Editing a nanobody against a phage helix-turn-helix protein

The target is a Cro/C1-type helix-turn-helix domain protein from unclassified Caudoviricetes, possibly one domain of a longer chain: MKSNKMNIPVSINVCCAKHGKSKKEFAEFLGIKSQTLSNWLGGRTKPNIFQLEMMAAFFEMTIDEFIKIGA

The starting binder is a 122-residue nanobody: QVQLQESGGGSVQAGGSLKLSCAASGRTISEFILGWFRQAPGQDREFVATIRPSGKTYYADSVKGRFTISRDNAKNTGYLQMNSLKPEDTAVYYCAALEEEDEEDDDDESYWGQGTQVTVSS

Predicted complex (target, then binder):
Amino acid sequence: MKSNKMNIPVSINVCCAKHGKSKKEFAEFLGIKSQTLSNWLGGRTKPNIFQLEMMAAFFEMTIDEFIKIGA
Amino acid sequence: QVQLQESGGGSVQAGGSLKLSCAASGRTISEFILGWFRQAPGQDREFVATIRPSGKTYYADSVKGRFTISRDNAKNTGYLQMNSLKPEDTAVYYCAALEEEDEEDDDDESYWGQGTQVTVSS
Repeated sequence: MKSNKMNIPVSINVCCAKHGKSKKEFAEFLGIKSQTLSNWLGGRTKPNIFQLEMMAAFFEMTIDEFIKIGA
Repeated sequence: QVQLQESGGGSVQAGGSLKLSCAASGRTISEFILGWFRQAPGQDREFVATIRPSGKTYYADSVKGRFTISRDNAKNTGYLQMNSLKPEDTAVYYCAALEEEDEEDDDDESYWGQGTQVTVSS
């Protein structure tokens, strides 16, 4: 995971919009609070590898595909 | 500090069943999200199943209806029951645990086991 080049916020936003998923649905699937998601989207904290795998699973893609969307 | 040890892997004929165990030590994992992932040679690691402390479960589409994730908090152990196994299920299976957030935490830690081999012959 690349924090200074990390576009995980972009990957999340684009994938939620593209797949018709709300941020609430996303957070519920990952088992995270809204504060955690807000911190990721604002760049204050970074998800770990377990969480990235779960994000990719939610959007039915590989972790490499997911990361590339925000790159 | 949490240590995870998988067991129950092995070889089985297509259509068979295996039950994997993920024994945790160091800390009680009752408030952790548990997950199973797998990796076949030359492929990316793939999500298989997860169970939250609430008991809510999620599965990859490729295993829905065949695999069941569960946990026994009294034994500090997670399980993956695998039925109707296919050659495509052949992989090293990893157990993982993530502490479910109680409060904001900048350094969330995940823990991973060493993996257990599952081989399904046609």

Numbering runs sequentially along each chain, without an antibody scheme. The site spans two helical patches of the target, around Phe29 and Phe50, and the neighbouring loops. The nanobody meets it with framework residues and all three CDR loops, including a very acidic CDR3.

All structures here are predicted, and every verdict on binding is computed from them rather than measured. Each step edits the best binder so far, called the parent.

1. What follows from Tyr58→Val/Asp102→Ser/Ser110→Asn? In CDR2, Tyr58 rests against target Phe29. In CDR3, Asp102 grazes target Lys33, and Ser110 brushes target Asn48, Ile49 and Phe50. Prediction: The variant scores below the parent and has no reliable docked position. Losing the aromatic contact is a plausible cause, though the three edits cannot be separated.

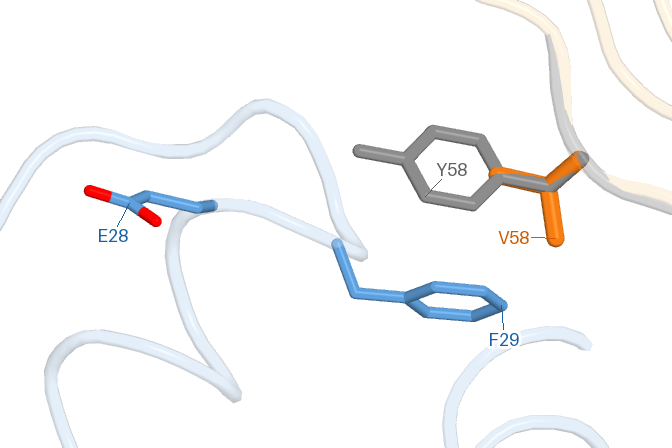
Tyr58→Val near target Glu28 and Phe29, laid onto the parent's pose, with the old side chain gray, the new one orange and target residues blue. Throughout, dashed lines are the polar contacts of just the one model drawn; the discussion ignores those that don't recur across predictions.

2. Does Asp106→Pro matter, at a CDR3 position with no lasting target contact? Prediction: It is harmless, scoring about level with the parent, which stays. Proline makes no lasting contact either. Binder Glu101 gains a contact with target Lys33, while binder Trp112 loses one with target Ile49.

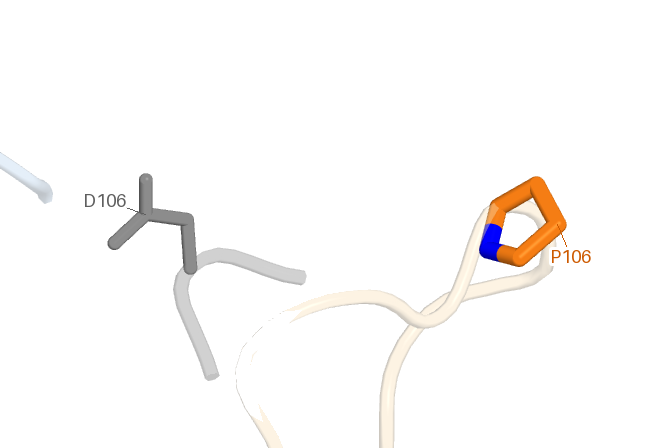
Asp106→Pro, with the old binder laid onto the new pose and no target residue close enough to draw.

3. How does Gly35→Glu/Arg52→Tyr/Glu101→Trp fare? Gly35 in CDR1 skims target Phe50. Arg52 in CDR2 hydrogen-bonds to the backbone of target Glu28 and lies against Gly31, while Glu101 hydrogen-bonds to target Thr36. Prediction: It comes out behind, with no trustworthy placement. Replacing two hydrogen-bonding residues with rings could be responsible, as could putting a charge beside the target's phenylalanine.

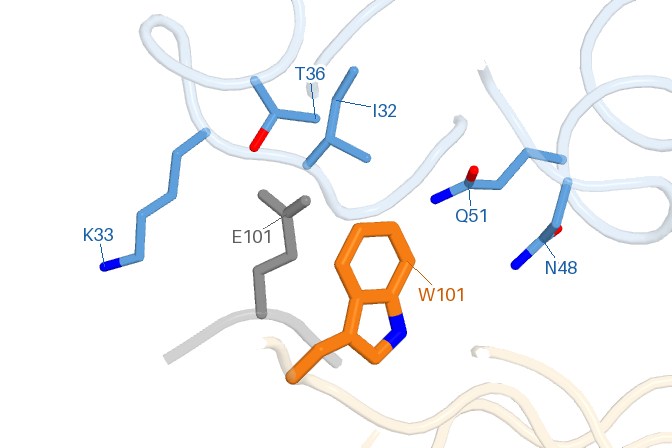
Glu101→Trp, laid onto the parent's pose, with target Ile32, Lys33, Thr36, Asn48 and Gln51.

4. What about Ala97→Met, at the base of CDR3, where alanine only just reaches target Phe50? Prediction: This single edit is predicted to destabilize the complex, and the docking becomes uncertain. So faint a contact explains little, but the longer side chain may disturb the base of the loop.

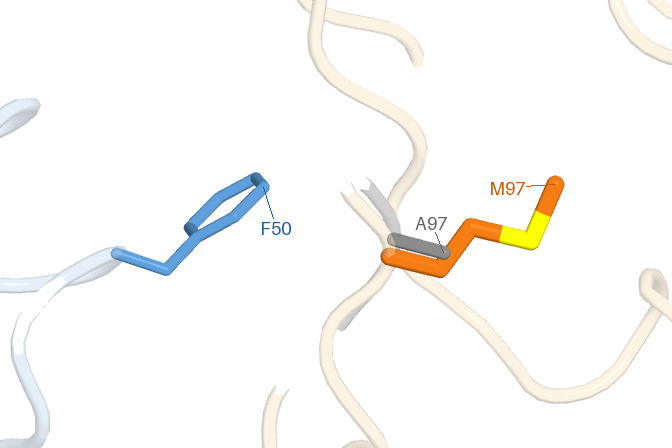
Ala97→Met beside target Phe50.

5. What does Glu101→Asp/Ser110→Asp do? Glu101 touches and hydrogen-bonds to target Thr36, and Ser110 lies at the margin of target Asn48, Ile49 and Phe50. Prediction: The pair scores above the parent and is carried forward. Asp101 keeps the Thr36 bond, contacts target Ile32 and Lys33, and bonds to the Lys33 backbone. Asp110 settles against Asn48 and Phe50 and bonds to the backbone of Ile49 and Phe50. Those two residues begin a helix, where free backbone NH groups typically welcome a carboxylate. Either edit could supply the gain.

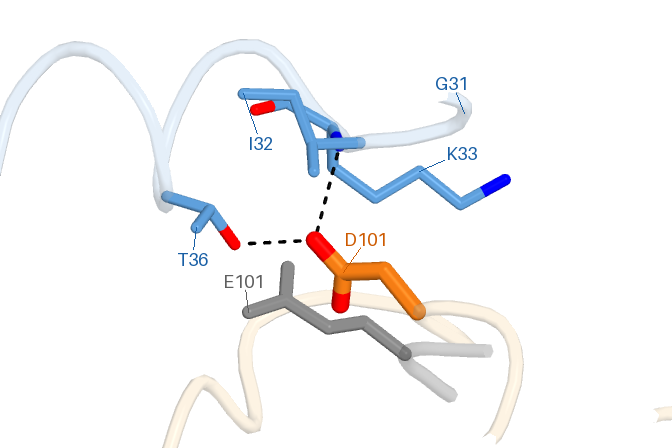
Glu101→Asp with target Gly31, Ile32, Lys33 and Thr36.

6. Can Phe32→Tyr make a difference at a CDR1 position that has no regular contact with the target? Prediction: The added hydroxyl is predicted to be harmful. Tyrosine also stays clear of the target, and binder Arg45 gains a contact with target Glu53. The contacts do not account for the decline.

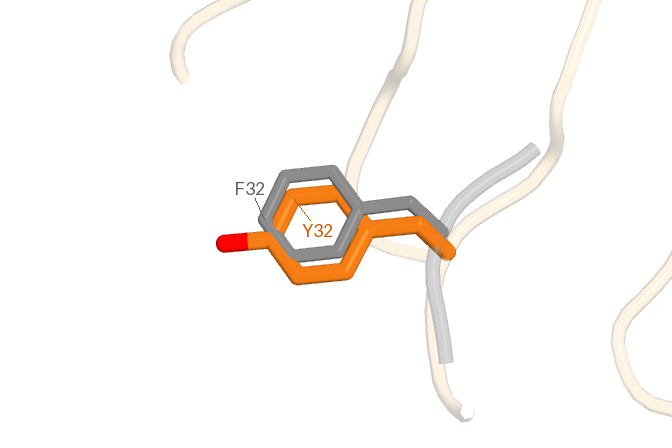
Phe32→Tyr, with no target residue near enough to draw.

7. Both Ile33 in CDR1 and Ala96 in CDR3 press against target Phe50, so what comes of Ile33→Trp/Ala96→Val? Prediction: The variant scores far below the parent and finds no convincing pose. Both side chains grow, which suggests crowding around the target's ring, though either could be the main cause.

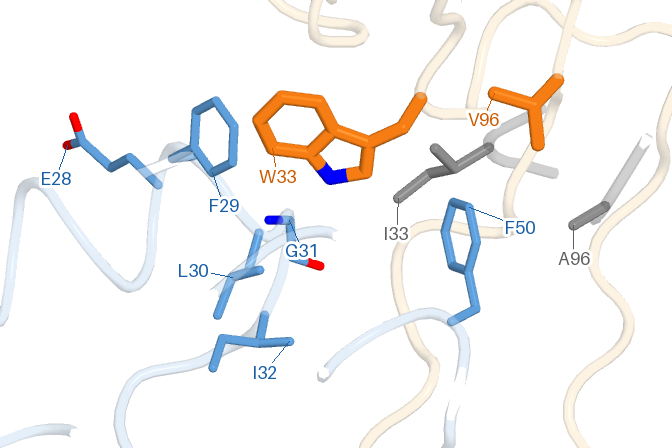
Ile33→Trp/Ala96→Val with target Glu28, Phe29, Leu30, Gly31, Ile32 and Phe50.

8. And Ile33→Thr alone, at that same contact with target Phe50? Prediction: It is predicted to bind more tightly and becomes the parent. Threonine still touches Phe50. Binder Asp44 and Asp108 gain hydrogen bonds to target Thr62 and Gln51 respectively, while binder Asp101 loses both its hydrogen bonds and its contact with target Ile32. The smaller side chain may let the nanobody seat itself a little differently.

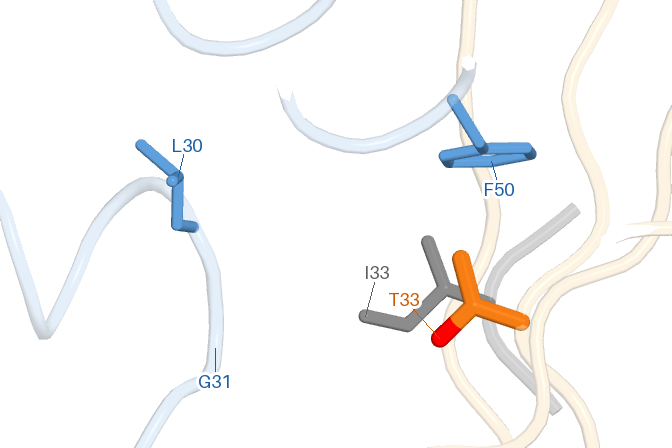
Ile33→Thr with target Leu30, Gly31 and Phe50.

9. What happens when Glu109→Lys reverses the charge of a CDR3 residue that just grazes target Asn48? Prediction: The variant comes out ahead, and the edit is kept. Lysine has the same glancing contact, so no new interaction explains the gain. It may ease repulsion within the acidic loop.

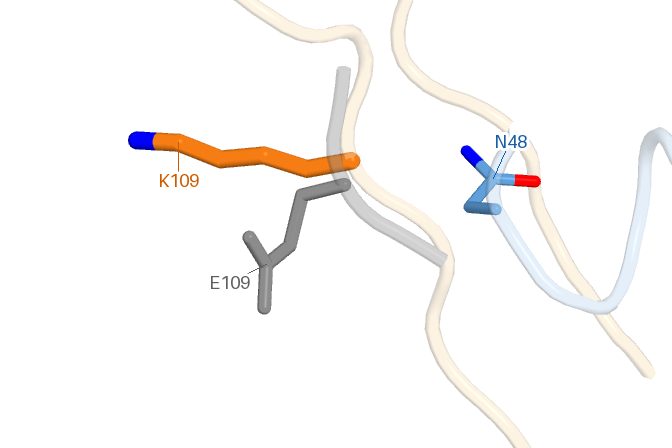
Glu109→Lys beside target Asn48.

10. How does Asp106→Pro behave in this parent, where Asp106 still has no lasting hold on the target? Prediction: This time it scores far below the parent. Proline brushes target Thr45 and Lys46, and binder Asp108 loses its hydrogen bond to target Gln51. Since the edit was neutral in step 2, the effect of stiffening the backbone here seems to depend on the surrounding sequence.

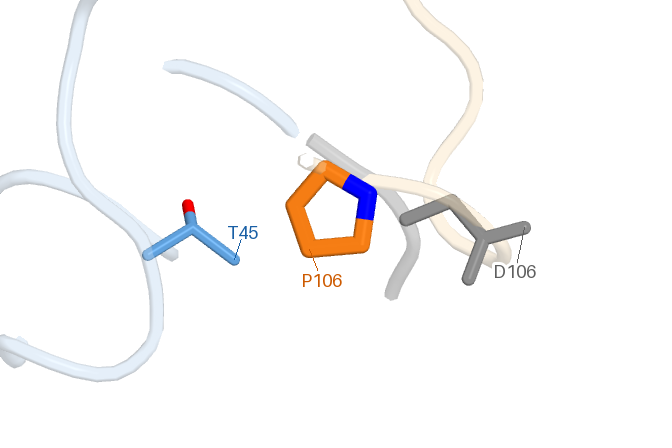
Asp106→Pro near target Thr45.

11. What is the effect of Arg52→Tyr/Ala97→Pro? Arg52 now hydrogen-bonds to the backbone of both target Glu28 and Phe29, and Ala97 lightly touches target Phe50. Prediction: The pair is predicted to destabilize the complex severely, leaving no dependable pose. Tyrosine may fail to reproduce those bonds, and proline may distort the strand entering CDR3.

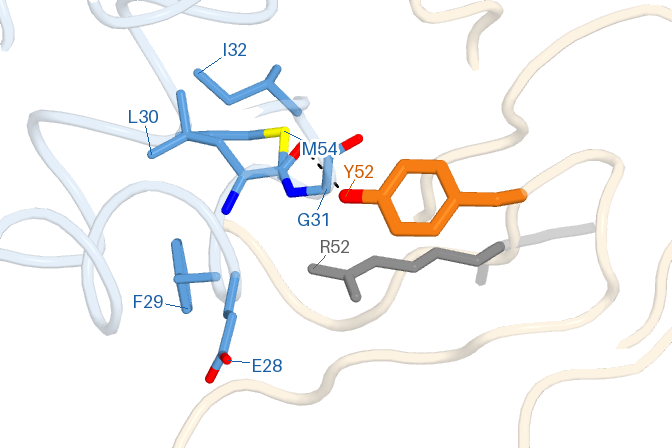
Arg52→Tyr with target Glu28, Phe29, Leu30, Gly31, Ile32 and Met54.

12. Where does Thr33→Ile/Asp110→Asn lead? Thr33 touches target Phe50, while Asp110 contacts target Asn48 and Phe50 and bonds to the backbone of Ile49 and Phe50. Prediction: The variant falls far behind and cannot be placed with confidence. Restoring isoleucine undoes an earlier gain, but it was compatible with docking in step 5. That casts suspicion on asparagine, whose neutral amide should suit the start of a helix less well.

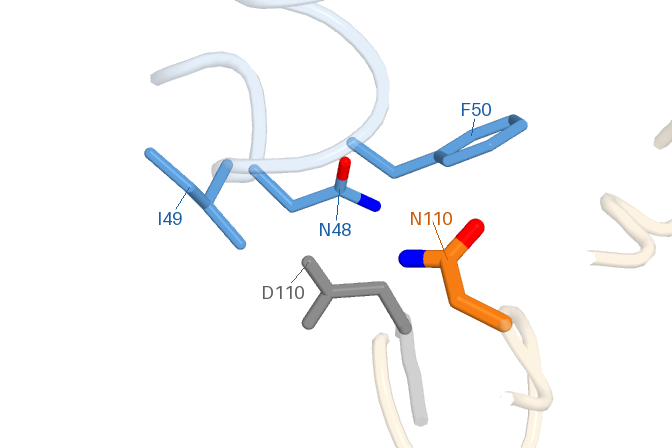
Asp110→Asn with target Asn48, Ile49 and Phe50.

13. What of Thr33→Ser/Asp107→Tyr, with Thr33 against target Phe50 and Asp107, in CDR3, skimming target Thr45 and Lys46? Prediction: The score is essentially unchanged, and the parent stays. Serine hardly reaches Phe50, while tyrosine lies against Thr45 and bonds to the backbone of target Arg44. A loss and a gain may cancel, or both may be unimportant.

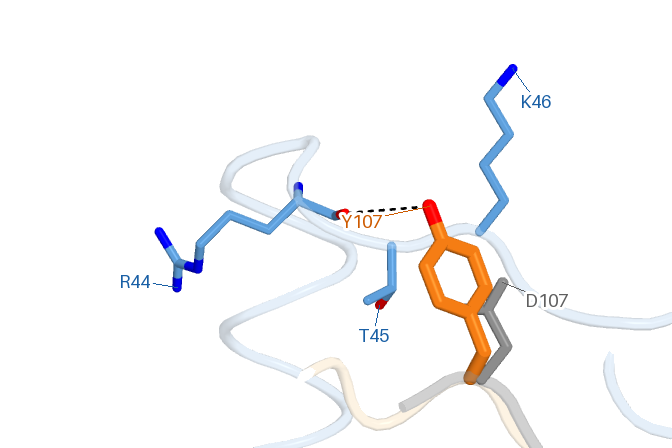
Asp107→Tyr with target Arg44, Thr45 and Lys46.

14. How does the complex respond to Arg52→Lys/Asp108→Phe? Arg52 bonds to the backbone of target Glu28 and Phe29. Asp108, in CDR3, bonds to target Gln51 and, through its own backbone, to target Asn48. Prediction: The variant is predicted to bind much more weakly, and the pose moves. Lysine keeps only the Phe29 bond. Phenylalanine leans on target Thr36 and Gln51 but makes neither of aspartate's bonds, and this nonpolar contact probably compensates poorly.

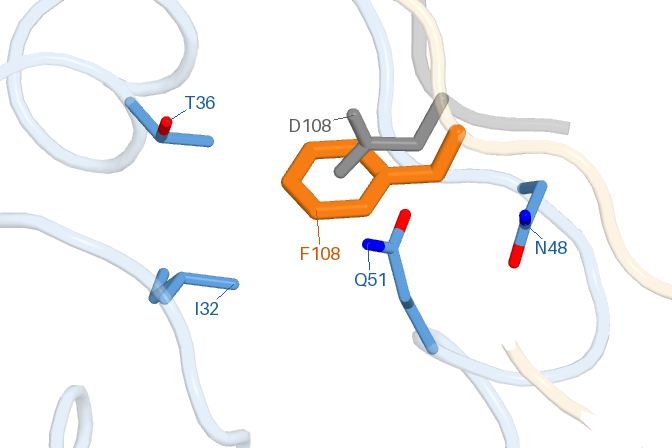
Asp108→Phe with target Ile32, Thr36, Asn48 and Gln51.

15. What should we expect of Tyr58→Met/Ala96→Val/Lys109→Phe? The old residues touch target Phe29, Phe50 and, faintly, Asn48, in that order. Prediction: The combination scores far below the parent, without a credible pose. It removes the Tyr58 ring as in step 1, enlarges Ala96 as in step 7 and discards the lysine from step 9, so any of the three may contribute.

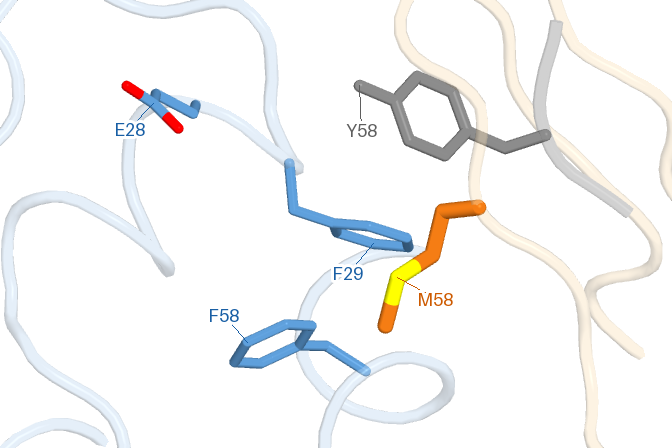
Binder Tyr58→Met with the target's Glu28, Phe29 and Phe58.

16. How does Ala96→Leu/Leu98→Ile/Asp102→Glu compare, all within CDR3? Ala96 meets target Phe50, Leu98 meets target Phe50 and Gln51, and Asp102 now has no consistent contact. Prediction: The set is predicted to be very harmful, and no pose is well supported. Extra bulk at 96 and altered branching at 98 could both spoil the fit around Phe50.

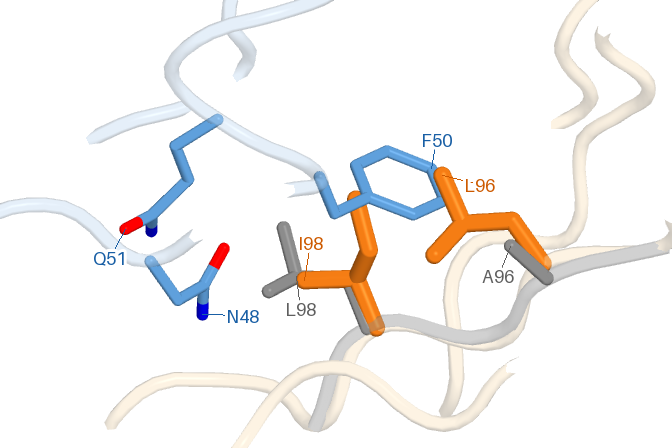
Ala96→Leu/Leu98→Ile, laid onto the parent's pose, with target Asn48, Phe50 and Gln51.

17. What results from Arg52→Gln/Asp106→Pro/Asp107→Val? Arg52 bonds to the backbone of target Glu28 and Phe29, Asp106 has no lasting contact, and Asp107 brushes target Thr45 and Lys46. Prediction: The trio is predicted to stabilize the complex and is carried forward. Glutamine retains the Glu28 bond, proline touches target Gln35, and valine rests on Thr45. Binder Phe47 and Trp112 gain contacts with target Phe29 and Glu53 respectively, while binder Asp44 loses one with target Thr62. Proline, costly alone in step 10, may be accommodated differently beside valine, but no edit can be credited individually.

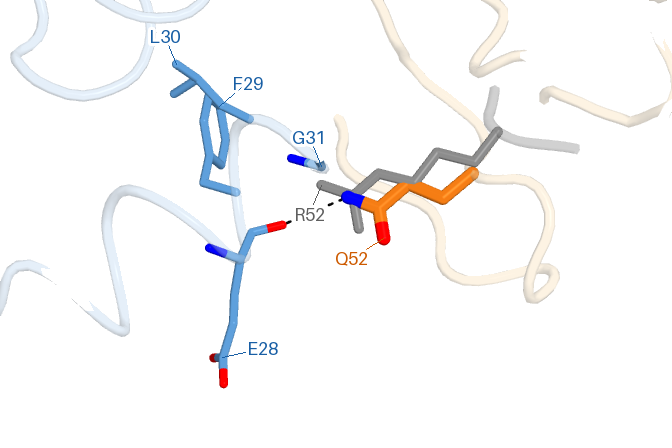
Arg52→Gln with target Glu28, Phe29, Leu30 and Gly31.

18. What does Thr33→Asp/Tyr58→Pro/Glu100→Asp bring? Thr33 lies against target Phe50, Tyr58 against target Phe29, and Glu100, in CDR3, against target Lys33. Prediction: The variant lands far behind the parent, with no believable docking. A charge beside Phe50 and a proline in place of the aromatic ring are both plausible liabilities.

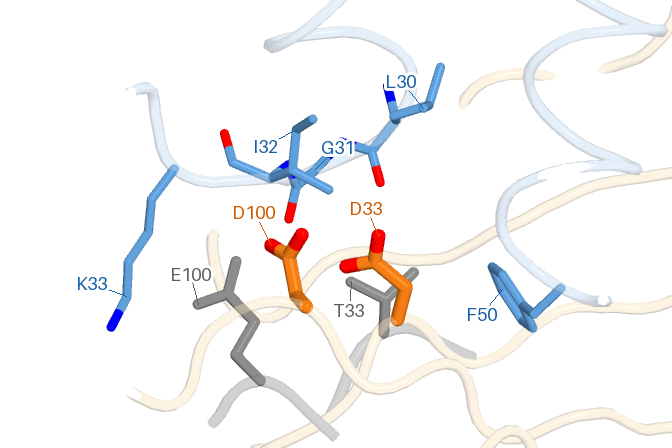
Thr33→Asp/Glu100→Asp, laid onto the parent's pose, with target Leu30, Gly31, Ile32, Lys33 and Phe50.

19. What happens with Glu100→Ala/Asp101→Ser/Asp102→Thr, given that Glu100 contacts target Lys33 and both aspartates graze it? Prediction: The variant scores above the parent and replaces it. Ser101 bonds to Lys33 through its own backbone, while Ala100 and Thr102 make no lasting contact. Binder Asp44 regains target Thr62, and binder Pro106 and Val107 lose their contacts with target Gln35 and Thr45. The acids seem dispensable despite the nearby lysine, perhaps because removing them reduces repulsion within CDR3.

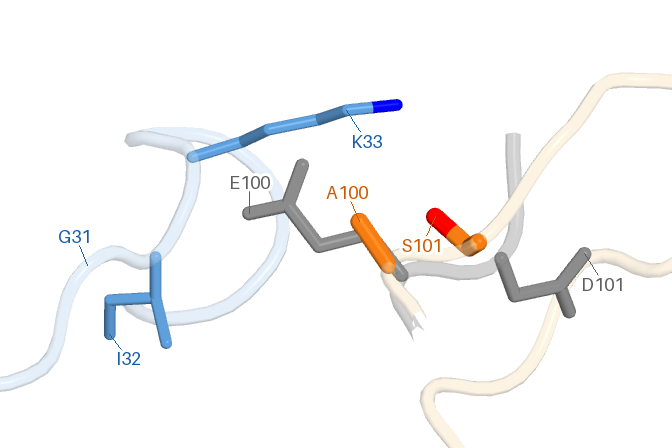
Glu100→Ala/Asp101→Ser with target Gly31, Ile32 and Lys33.

The design from step 19 is the best overall, scoring far above the start with a confidently predicted interface. Its net edits are Ile33→Thr/Arg52→Gln/Glu100→Ala/Glu101→Ser/Asp102→Thr/Asp106→Pro/Asp107→Val/Glu109→Lys/Ser110→Asp.

Its sequence is: QVQLQESGGGSVQAGGSLKLSCAASGRTISEFTLGWFRQAPGQDREFVATIQPSGKTYYADSVKGRFTISRDNAKNTGYLQMNSLKPEDTAVYYCAALEASTEEDPVDKDYWGQGTQVTVSS

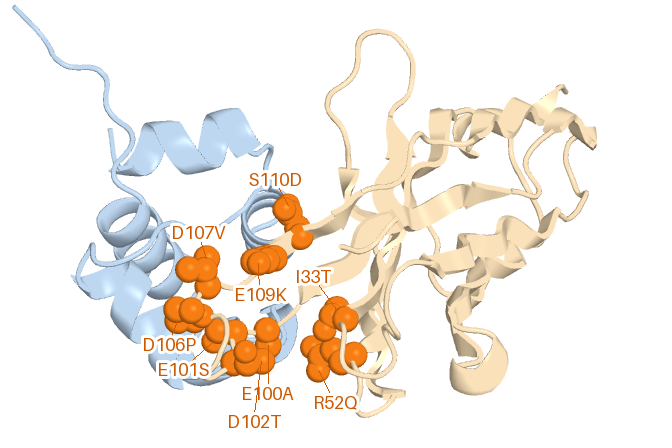
The whole final complex, with the target pale blue, the binder pale orange and side chains that differ from the start as orange spheres.

What, then, does this target want? The predictions favor a close, mostly nonpolar fit around target Phe50, supplied by binder Thr33, Phe37, Ala96, Leu98 and Trp112. Position 33 does best small and uncharged, and position 97 as alanine. Every variant enlarging Ala96 falls far behind, though always alongside other edits. The patch formed by target Phe29, Met54 and Ala57 is covered by binder Phe47, Thr50 and Tyr58, and no variant lacking the ring at 58 docks reliably.

Around that core, the predictions favor well-placed polar groups. Binder Asp110 meets the backbone of target Ile49 and Phe50, and binder Asp108 meets target Gln51. A flexible hydrogen-bond donor at 52, glutamine in the final design, reaches the backbone of target Glu28 and Phe29. Binder Arg45 forms a salt bridge with target Glu53.

Elsewhere in CDR3, the predictions favor less negative charge, with lysine at 109 and small neutral residues at 100 to 102. They argue against bulk or charge in the pocket around target Phe50, against replacing the aspartates at 108 and 110, and against tyrosine at binder position 32. Proline at 106 needs checking in each new background, since its predicted effect changes with the rest of the sequence.